Scientist: The target is CueR, a helix-turn-helix transcriptional regulator from Bacillus subtilis, and the binder is an antibody Fv.

Target sequence: MVGRDIDGAETYRISELAALAGVTKRTVDYYTNLGLLTPARSCSNYRYYDENALKRLIFIVDCKKQRLALSDIKDRLENQFPSSAKLDDEIGNLALEIDHMNQNISGILHRFERLKPEDRDKLKSKLPPEKLAVFQSFMLLLS

Starting heavy and light chains: VH: QVQLVQSGAEVKKPGASVKVSCKAFGYTFTKDAIHWVRQAPGQGLEWVGWILPNSGITNYAQKFQGRVTMTRDTSISTAYMELSRLRSDDTAVYYCARVDLSIMAMDIWGQGTMVTVSS VL: DIQMTQSPSSVSASVGDRVTIACRASESIDKALNWYQQRPGKAPQLLIYAADNLESGVPSRFSGSGSGTDFTLTINSLQPEDFATYYCQQWLGLPRTFGGGTKLEIK

Modelled complex:
């Protein structure tokens, strides 16, 4: 979406961000490609950066004035601006895996419910006890 | 009409603080940067720093780091610059200026605020 | 810091003259340079942005040129209102820095 930020926060074009921090656009591209900056949105030929990206860039520039190596800058960024994006990605991936598992489980439950009681007992006897315990523990964790 | 109107002249003693105001008219205050520039009598222009009114993010020239604080009140479209531990060589006219981010130029200037530091 | 050196520091000229003011950056700033005019007792005013773009309302007798480290402000056919001090300013780096100024005086 080009234009307004969802929460009303300001966004900057790459040229505006660069000028505010006193660096070139190429420098902003370089840090973006390295993962030190993340665009707020990318649409057509435009990248937009939010205020968090501006704060990170100012911090990087200050570190460069101190002659810090890139690895030291990465470590300091993680301490100053702890990334929730990495955790959010992990949570998102896990949620997708759980959703896919839930669809599979729903199908299995439907078939299980249509079984006669003696056939249900036969199926239960074929399940290894350790796998059943894993399912039970997983369900308790999610409750 | 787009303009910046600054507070009146100040006379201060060494060691005191001064807070200069800059009220914006005729444009969206939160869309453009406010820069502060000073000029000692008979001297050139010296950049002090900038503030982004929407977020309050600031950047100061190293010379002023630790002595200058830039703030704003978006409800009254006003930027502030406070300079502490004043010295006689802080005597200057202090200007606020809008920087149009599309051209990165100080296209609107306040009238200036004379700050005199004397014992 | 990017240092800006203006020359000359002052110049005397007559109405109708052509005046050229130079500005040199200590490192390449591409076209990230602005020119300001300051009349006595007044705030500076933007004349030229990005080295060679005339600000709205500025007379066409003003022009700017240059890229990299060397820049020029030219005033053709000097008028009485042009007697002022002129400053260049770079915006590639932080802190923003100004040239020392060129005072243009009537001869």

Where do they meet?

Colleague: On a patch of helices and adjoining loops, where the target's Ala19 and Leu20 lie among residues such as Tyr12, Glu16, Glu51 and Ile58. Numbering is sequential along each chain, and binder residues are marked heavy or light. Every structure and binding outcome here is a computed prediction, not a measurement.

Scientist: The first step is all in the heavy chain: serine in place of Phe29, serine in place of Asn54, aspartate in place of Ser102 and glutamate in place of Asp107. Only heavy Asn54, in CDR-H2, has steady contacts, resting against target Glu10 and hydrogen bonding to Glu51. Does the variant bind more tightly or more loosely?

Colleague: Slightly more tightly, by prediction, so it becomes the working design. Heavy Ser54 only grazes target Glu51, while heavy Asp102 forms a salt bridge with target Arg13 but sits near the like-charged Glu16. Heavy Thr30 gains a hydrogen bond to target Glu10, and heavy Lys31 bonds to the target's Thr11 backbone and pairs with Glu16. These polar gains may outweigh the losses, though no single replacement can be credited.

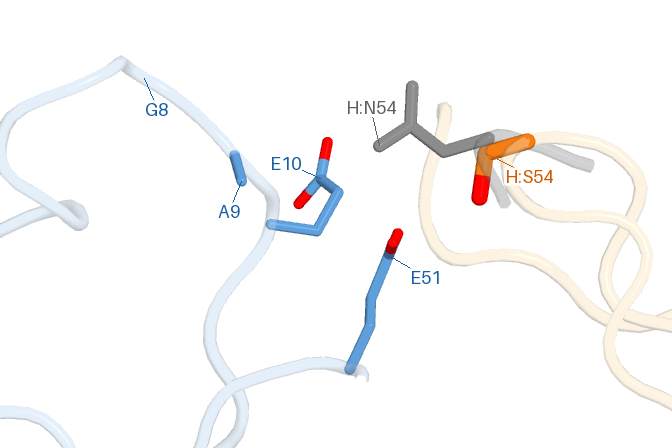
Serine (orange) in place of heavy Asn54 (gray), with target Gly8, Ala9, Glu10 and Glu51 in blue. In every panel, a dashed line is a polar contact in that particular model; the description keeps to bonds found in a majority of the models.

Scientist: Light Gly93, in CDR-L3, just brushes target Gly22. Could serine in its place weaken the interaction?

Colleague: Yes, it is predicted to, so the glycine stays. The variant has no reliable modelled placement, leaving no contacts to explain why.

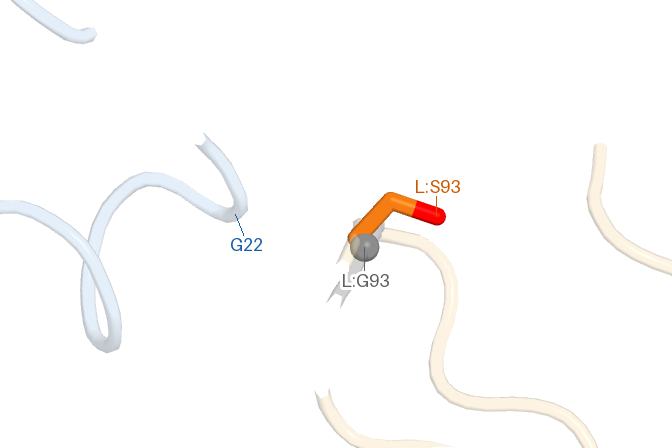
Serine in place of light Gly93, with target Gly22.

Scientist: Evaluate valine in place of heavy Ala33, a CDR-H1 residue with no lasting target contact: better binder, worse or equivalent?

Colleague: A better predicted binder, and it is carried forward. Heavy Val33 settles against target Leu20, which heavy Leu52 stops touching. The branched side chain probably reaches a hydrophobic surface that alanine is too short to meet.

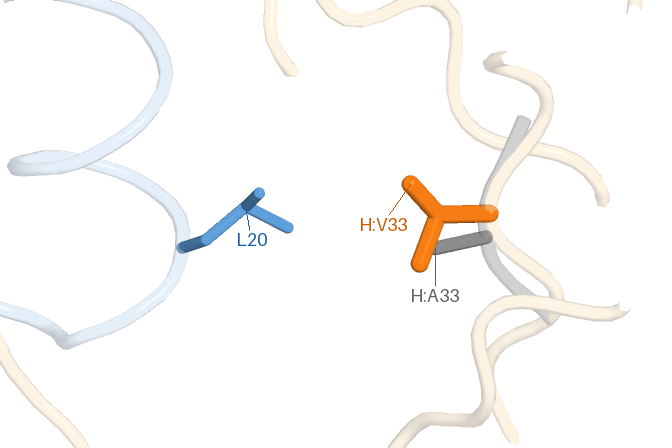
Valine in place of heavy Ala33, with target Leu20.

Scientist: Next come phenylalanine in place of heavy Ser29, serine in place of heavy Asp100, tyrosine in place of light Trp91 and tryptophan in place of light Arg96. Neither heavy residue holds the target. In CDR-L3, light Trp91 lies against target Ala19, and light Arg96 hydrogen bonds to that alanine's backbone. Tighter or looser?

Colleague: Looser, as modelled, so none is kept. Both light positions let go of target Ala19, and heavy Thr30 and Lys31 lose their hydrogen bonds, although heavy Asn59 gains one to the target's Leu20 backbone. The smaller ring at light 91 may cover the alanine less well, but this step cannot isolate that.

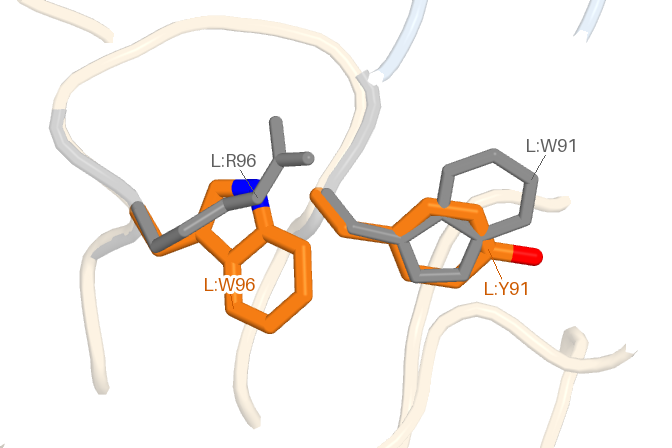
Tryptophan in place of light Arg96 and tyrosine in place of light Trp91, with the old binder laid onto the new pose.

Scientist: Consider alanine in place of heavy Val33, proline in place of heavy Asp102, aspartate in place of heavy Glu107 and tryptophan in place of light Arg96. On the target, the valine touches Leu20, the old aspartate sits near Glu16, the glutamate holds nothing and the arginine bonds to Ala19. Could this weaken binding?

Colleague: Yes, weaker binding is expected, and the working design stands. Heavy Ala33 and light Trp96 make no stable contact, heavy Pro102 only skims target Glu16, and the hydrogen bonds from heavy Thr30 and Lys31 go again. Undoing the helpful valine plausibly contributes.

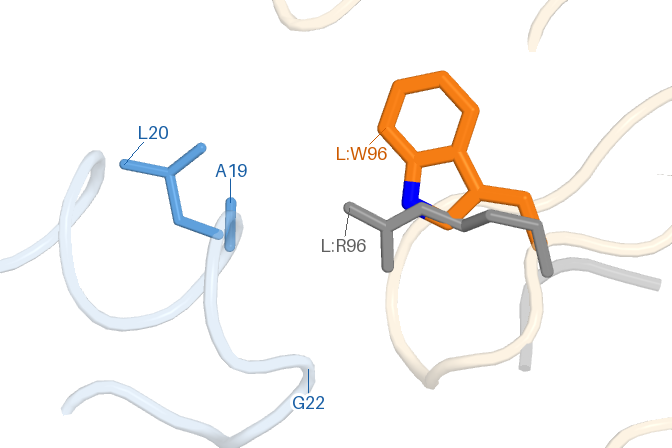
Tryptophan in place of light Arg96, with target Ala19, Leu20 and Gly22.

Scientist: Now take leucine in place of heavy Thr30, tyrosine in place of heavy Ser54, histidine in place of heavy Ile57 and lysine in place of light Gly93. On the target, the threonine bonds to Glu10, the serine grazes Glu10 and Glu51, the isoleucine lies across Glu51, Leu54 and Lys55, and the glycine brushes Gly22. Better, worse or equivalent?

Colleague: Far worse in the prediction, and the set is dropped. No trustworthy pose emerges. Added bulk or the loss of the isoleucine's nonpolar fit could be responsible, but that is conjecture.

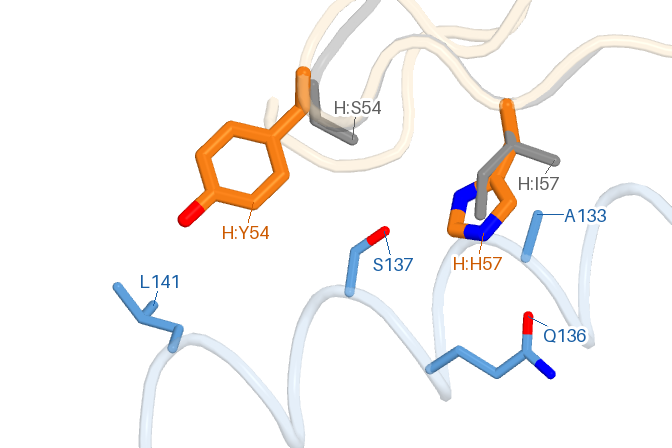
Histidine in place of heavy Ile57 and tyrosine in place of heavy Ser54, with the old binder laid onto the new pose and target Ala133, Gln136, Ser137 and Leu141 drawn.

Scientist: Heavy Asp100, in CDR-H3, has no regular contact with the target. With arginine in its place, is binding tighter or looser?

Colleague: It is computed to be tighter, and the arginine joins the working design. It makes no steady contact either, but heavy Asp102 no longer sits close to target Glu16. Reversing the charge may ease repulsion from this acidic patch indirectly.

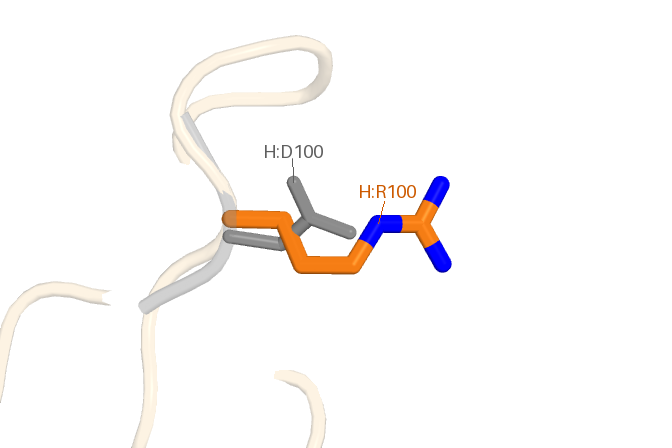
Arginine in place of heavy Asp100.

Scientist: Serine in place of light Gly93 comes up again, with the glycine still brushing target Gly22. Could it weaken this working design?

Colleague: Unlikely; predicted binding stays similar, and the glycine is retained. The serine touches target Gly22 just as lightly, while heavy Thr30 and Lys31 find backbone bonds at target Ala9 and Gly8, and the bond to Glu10 is lost. The replacement's effect seems to depend on the surrounding design.

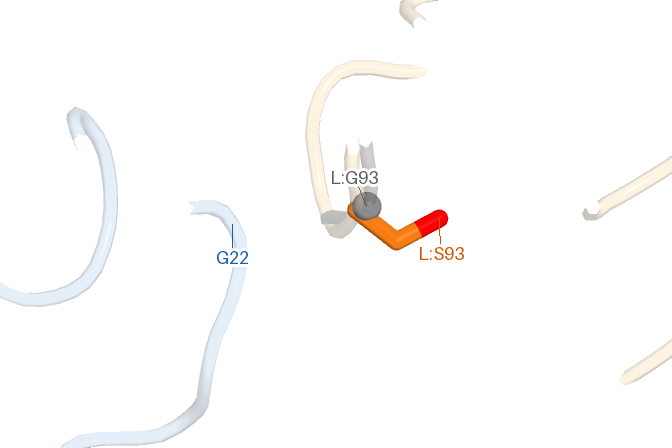
Serine in place of light Gly93, beside target Gly22.

Scientist: Evaluate tryptophan in place of light Arg96 on its own, where the arginine bonds to the target's Ala19 backbone.

Colleague: A better binder by prediction, and the new working design. The tryptophan has no steady target contact, but heavy Asn59 gains a hydrogen bond to the target's Leu20 backbone. The ring may help shape neighboring loops, though the contacts do not settle this. Both earlier sets containing it fared worse, so a group can conceal a useful replacement.

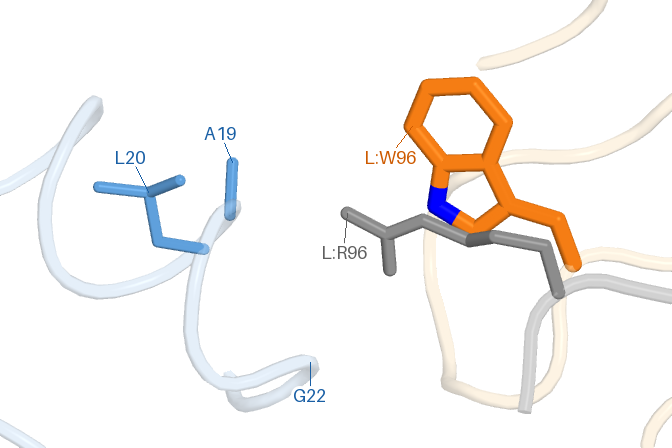
Tryptophan in place of light Arg96, with target Ala19, Leu20 and Gly22.

Scientist: Heavy Thr30, in CDR-H1, hydrogen bonds to target Glu10. Does serine in its place tighten or loosen binding?

Colleague: Neither; it is modelled to bind about as well, and threonine stays. Serine's hydroxyl keeps the bond, suggesting that threonine's methyl group matters little. Heavy Lys31 adds contacts with target Val2 and Glu10, to no evident benefit.

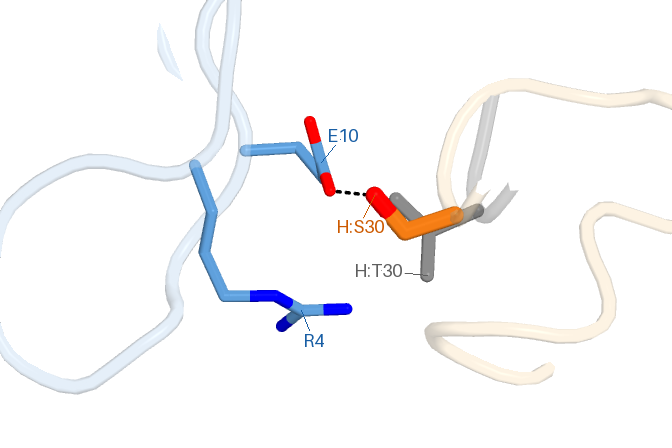
Serine in place of heavy Thr30, with target Arg4 and Glu10.

Scientist: The next step gives the heavy chain glutamine in place of Lys31, valine in place of Leu52, tyrosine in place of Asn59 and lysine in place of Leu101. On the target, the old lysine holds Thr11 and Glu16, the first leucine meets Tyr12, the asparagine bonds to Leu20, and the second leucine covers Tyr12, Glu16 and Leu20. Could this weaken the interaction?

Colleague: Yes, the predicted loss is large, and nothing is kept. Heavy Gln31 and Val52 make only glancing contacts. Heavy Lys101 pairs with target Glu10 but leaves Tyr12 and Leu20, while heavy Tyr59 rests on target Ile58 and bonds to Asp62 and Lys65. The new polar contacts apparently cannot repay the lost hydrophobic cover and the salt bridge to target Glu16, though the blame cannot be divided.

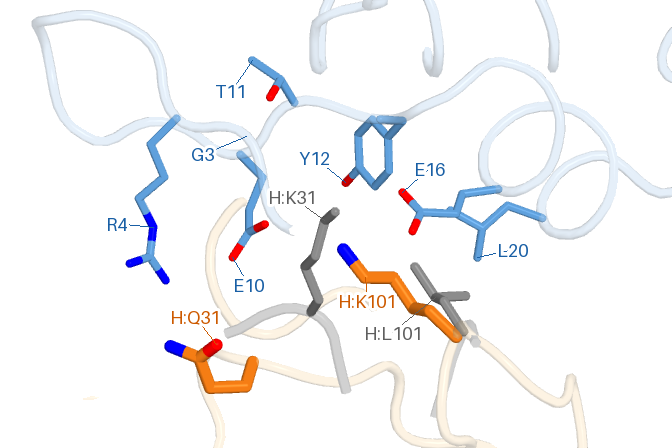
Lysine in place of heavy Leu101 and glutamine in place of heavy Lys31, with target residues including Glu10, Thr11, Tyr12, Glu16 and Leu20.

Scientist: Light Leu94, in CDR-L3, leans on target Ala21 and Gly22. Is histidine in its place better, worse or equivalent?

Colleague: Equivalent, as computed, so leucine remains. Histidine keeps those contacts and hydrogen bonds to the target's Ala21 backbone, while heavy Asn59 loses its bond. The gain and loss may cancel.

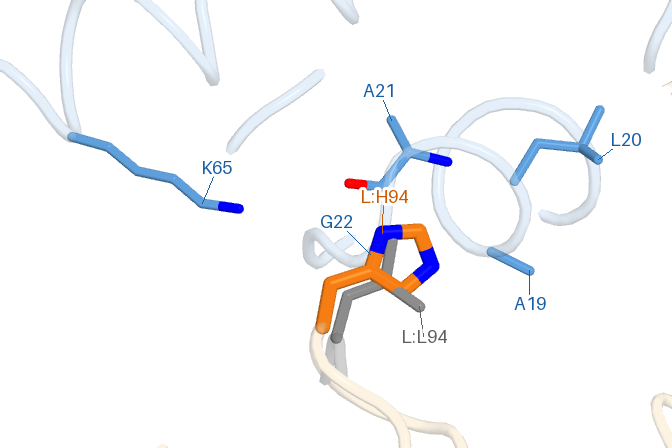
Histidine in place of light Leu94, with target Ala19, Leu20, Ala21, Gly22 and Lys65.

Scientist: What about tyrosine in place of light Leu94, over that same stretch of target: tighter or looser?

Colleague: Neither, in the prediction, and the working design is unchanged. Tyrosine covers target Leu20 through Gly22 and bonds to the Leu20 backbone, while its own backbone bonds to target Lys65. Heavy Trp50 and Asn59 lose their bonds to target Leu20, so this looks like an exchange of partners.

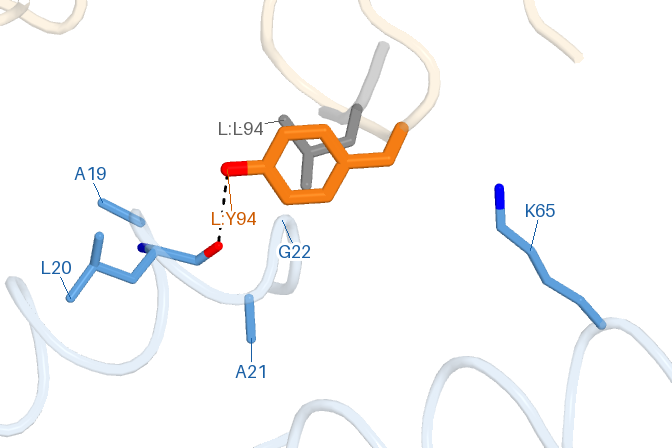
Tyrosine in place of light Leu94, with target Ala19, Leu20, Ala21, Gly22 and Lys65.

Scientist: Could tyrosine in place of heavy Thr30, the hydrogen bond partner of target Glu10, weaken binding?

Colleague: Unlikely; it is expected to stay similar, and threonine is kept. The tyrosine spreads over target Gly3, Arg4, Glu10 and Tyr12 and bonds to nearby backbone, while heavy Lys31 and Asn59 lose their bonds to target Thr11 and Leu20. The target's N-terminal stretch may be flexible, making contacts there worth little.

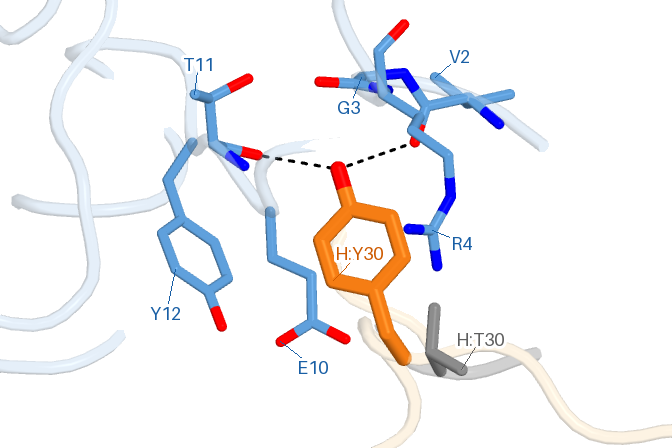
Tyrosine in place of heavy Thr30, with target Val2, Gly3, Arg4, Glu10, Thr11 and Tyr12.

Scientist: Evaluate arginine in place of heavy Val33, which now touches target Leu20 only lightly.

Colleague: A far worse predicted binder, so valine stays. There is no dependable pose to inspect, but a long, charged side chain probably fits poorly in a nonpolar space that suits valine and accommodates alanine.

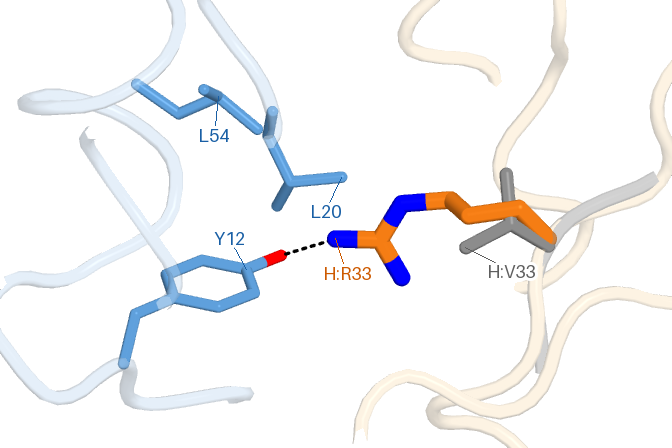
Arginine in place of heavy Val33, with the old binder laid onto the new pose and target Tyr12, Leu20 and Leu54 drawn.

Scientist: Which design comes out best overall?

Colleague: The working design that gained light Trp96, which also carries heavy Ser29, Val33, Ser54, Arg100, Asp102 and Glu107. It is predicted to bind far better than the start, with moderate confidence in the modelled interface.

Its sequence: VH: QVQLVQSGAEVKKPGASVKVSCKAFGYTSTKDVIHWVRQAPGQGLEWVGWILPSSGITNYAQKFQGRVTMTRDTSISTAYMELSRLRSDDTAVYYCARVRLDIMAMEIWGQGTMVTVSS VL: DIQMTQSPSSVSASVGDRVTIACRASESIDKALNWYQQRPGKAPQLLIYAADNLESGVPSRFSGSGSGTDFTLTINSLQPEDFATYYCQQWLGLPWTFGGGTKLEIK

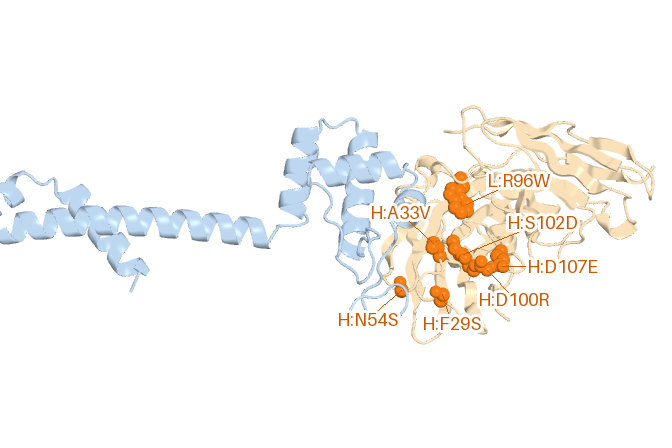
The whole final complex, with the target pale blue, the binder pale orange and side chains that differ from the start as orange spheres.

Scientist: So what does this target want from a binder?

Colleague: The predictions favor a hydrophobic center. Heavy Trp50 and Leu101 cover target Leu20, heavy Met104 and light Trp91 cover target Ala19, heavy Leu52 meets target Tyr12, and heavy Ile57 lies along the target helix bearing Leu54. Polar groups complete the interface: a hydroxyl at heavy 30 for target Glu10, a positive charge at heavy 31 for target Glu16, and hydrogen bonds from heavy Trp50 and Asn59 to the target's Leu20 backbone. Most of these roles are inferred from contacts alone.

The single replacements that raise predicted affinity make little direct contact: a small branched side chain at heavy 33, arginine at heavy 100 and tryptophan at light 96. Heavy 30 and light 94 tolerate other side chains, but extra contacts there bring no computed gain. The predictions argue against a long, charged residue at heavy 33, and against sets of replacements that strip the nonpolar cover from target Tyr12, Ala19 or Leu20, even when they offer new hydrogen bonds in return.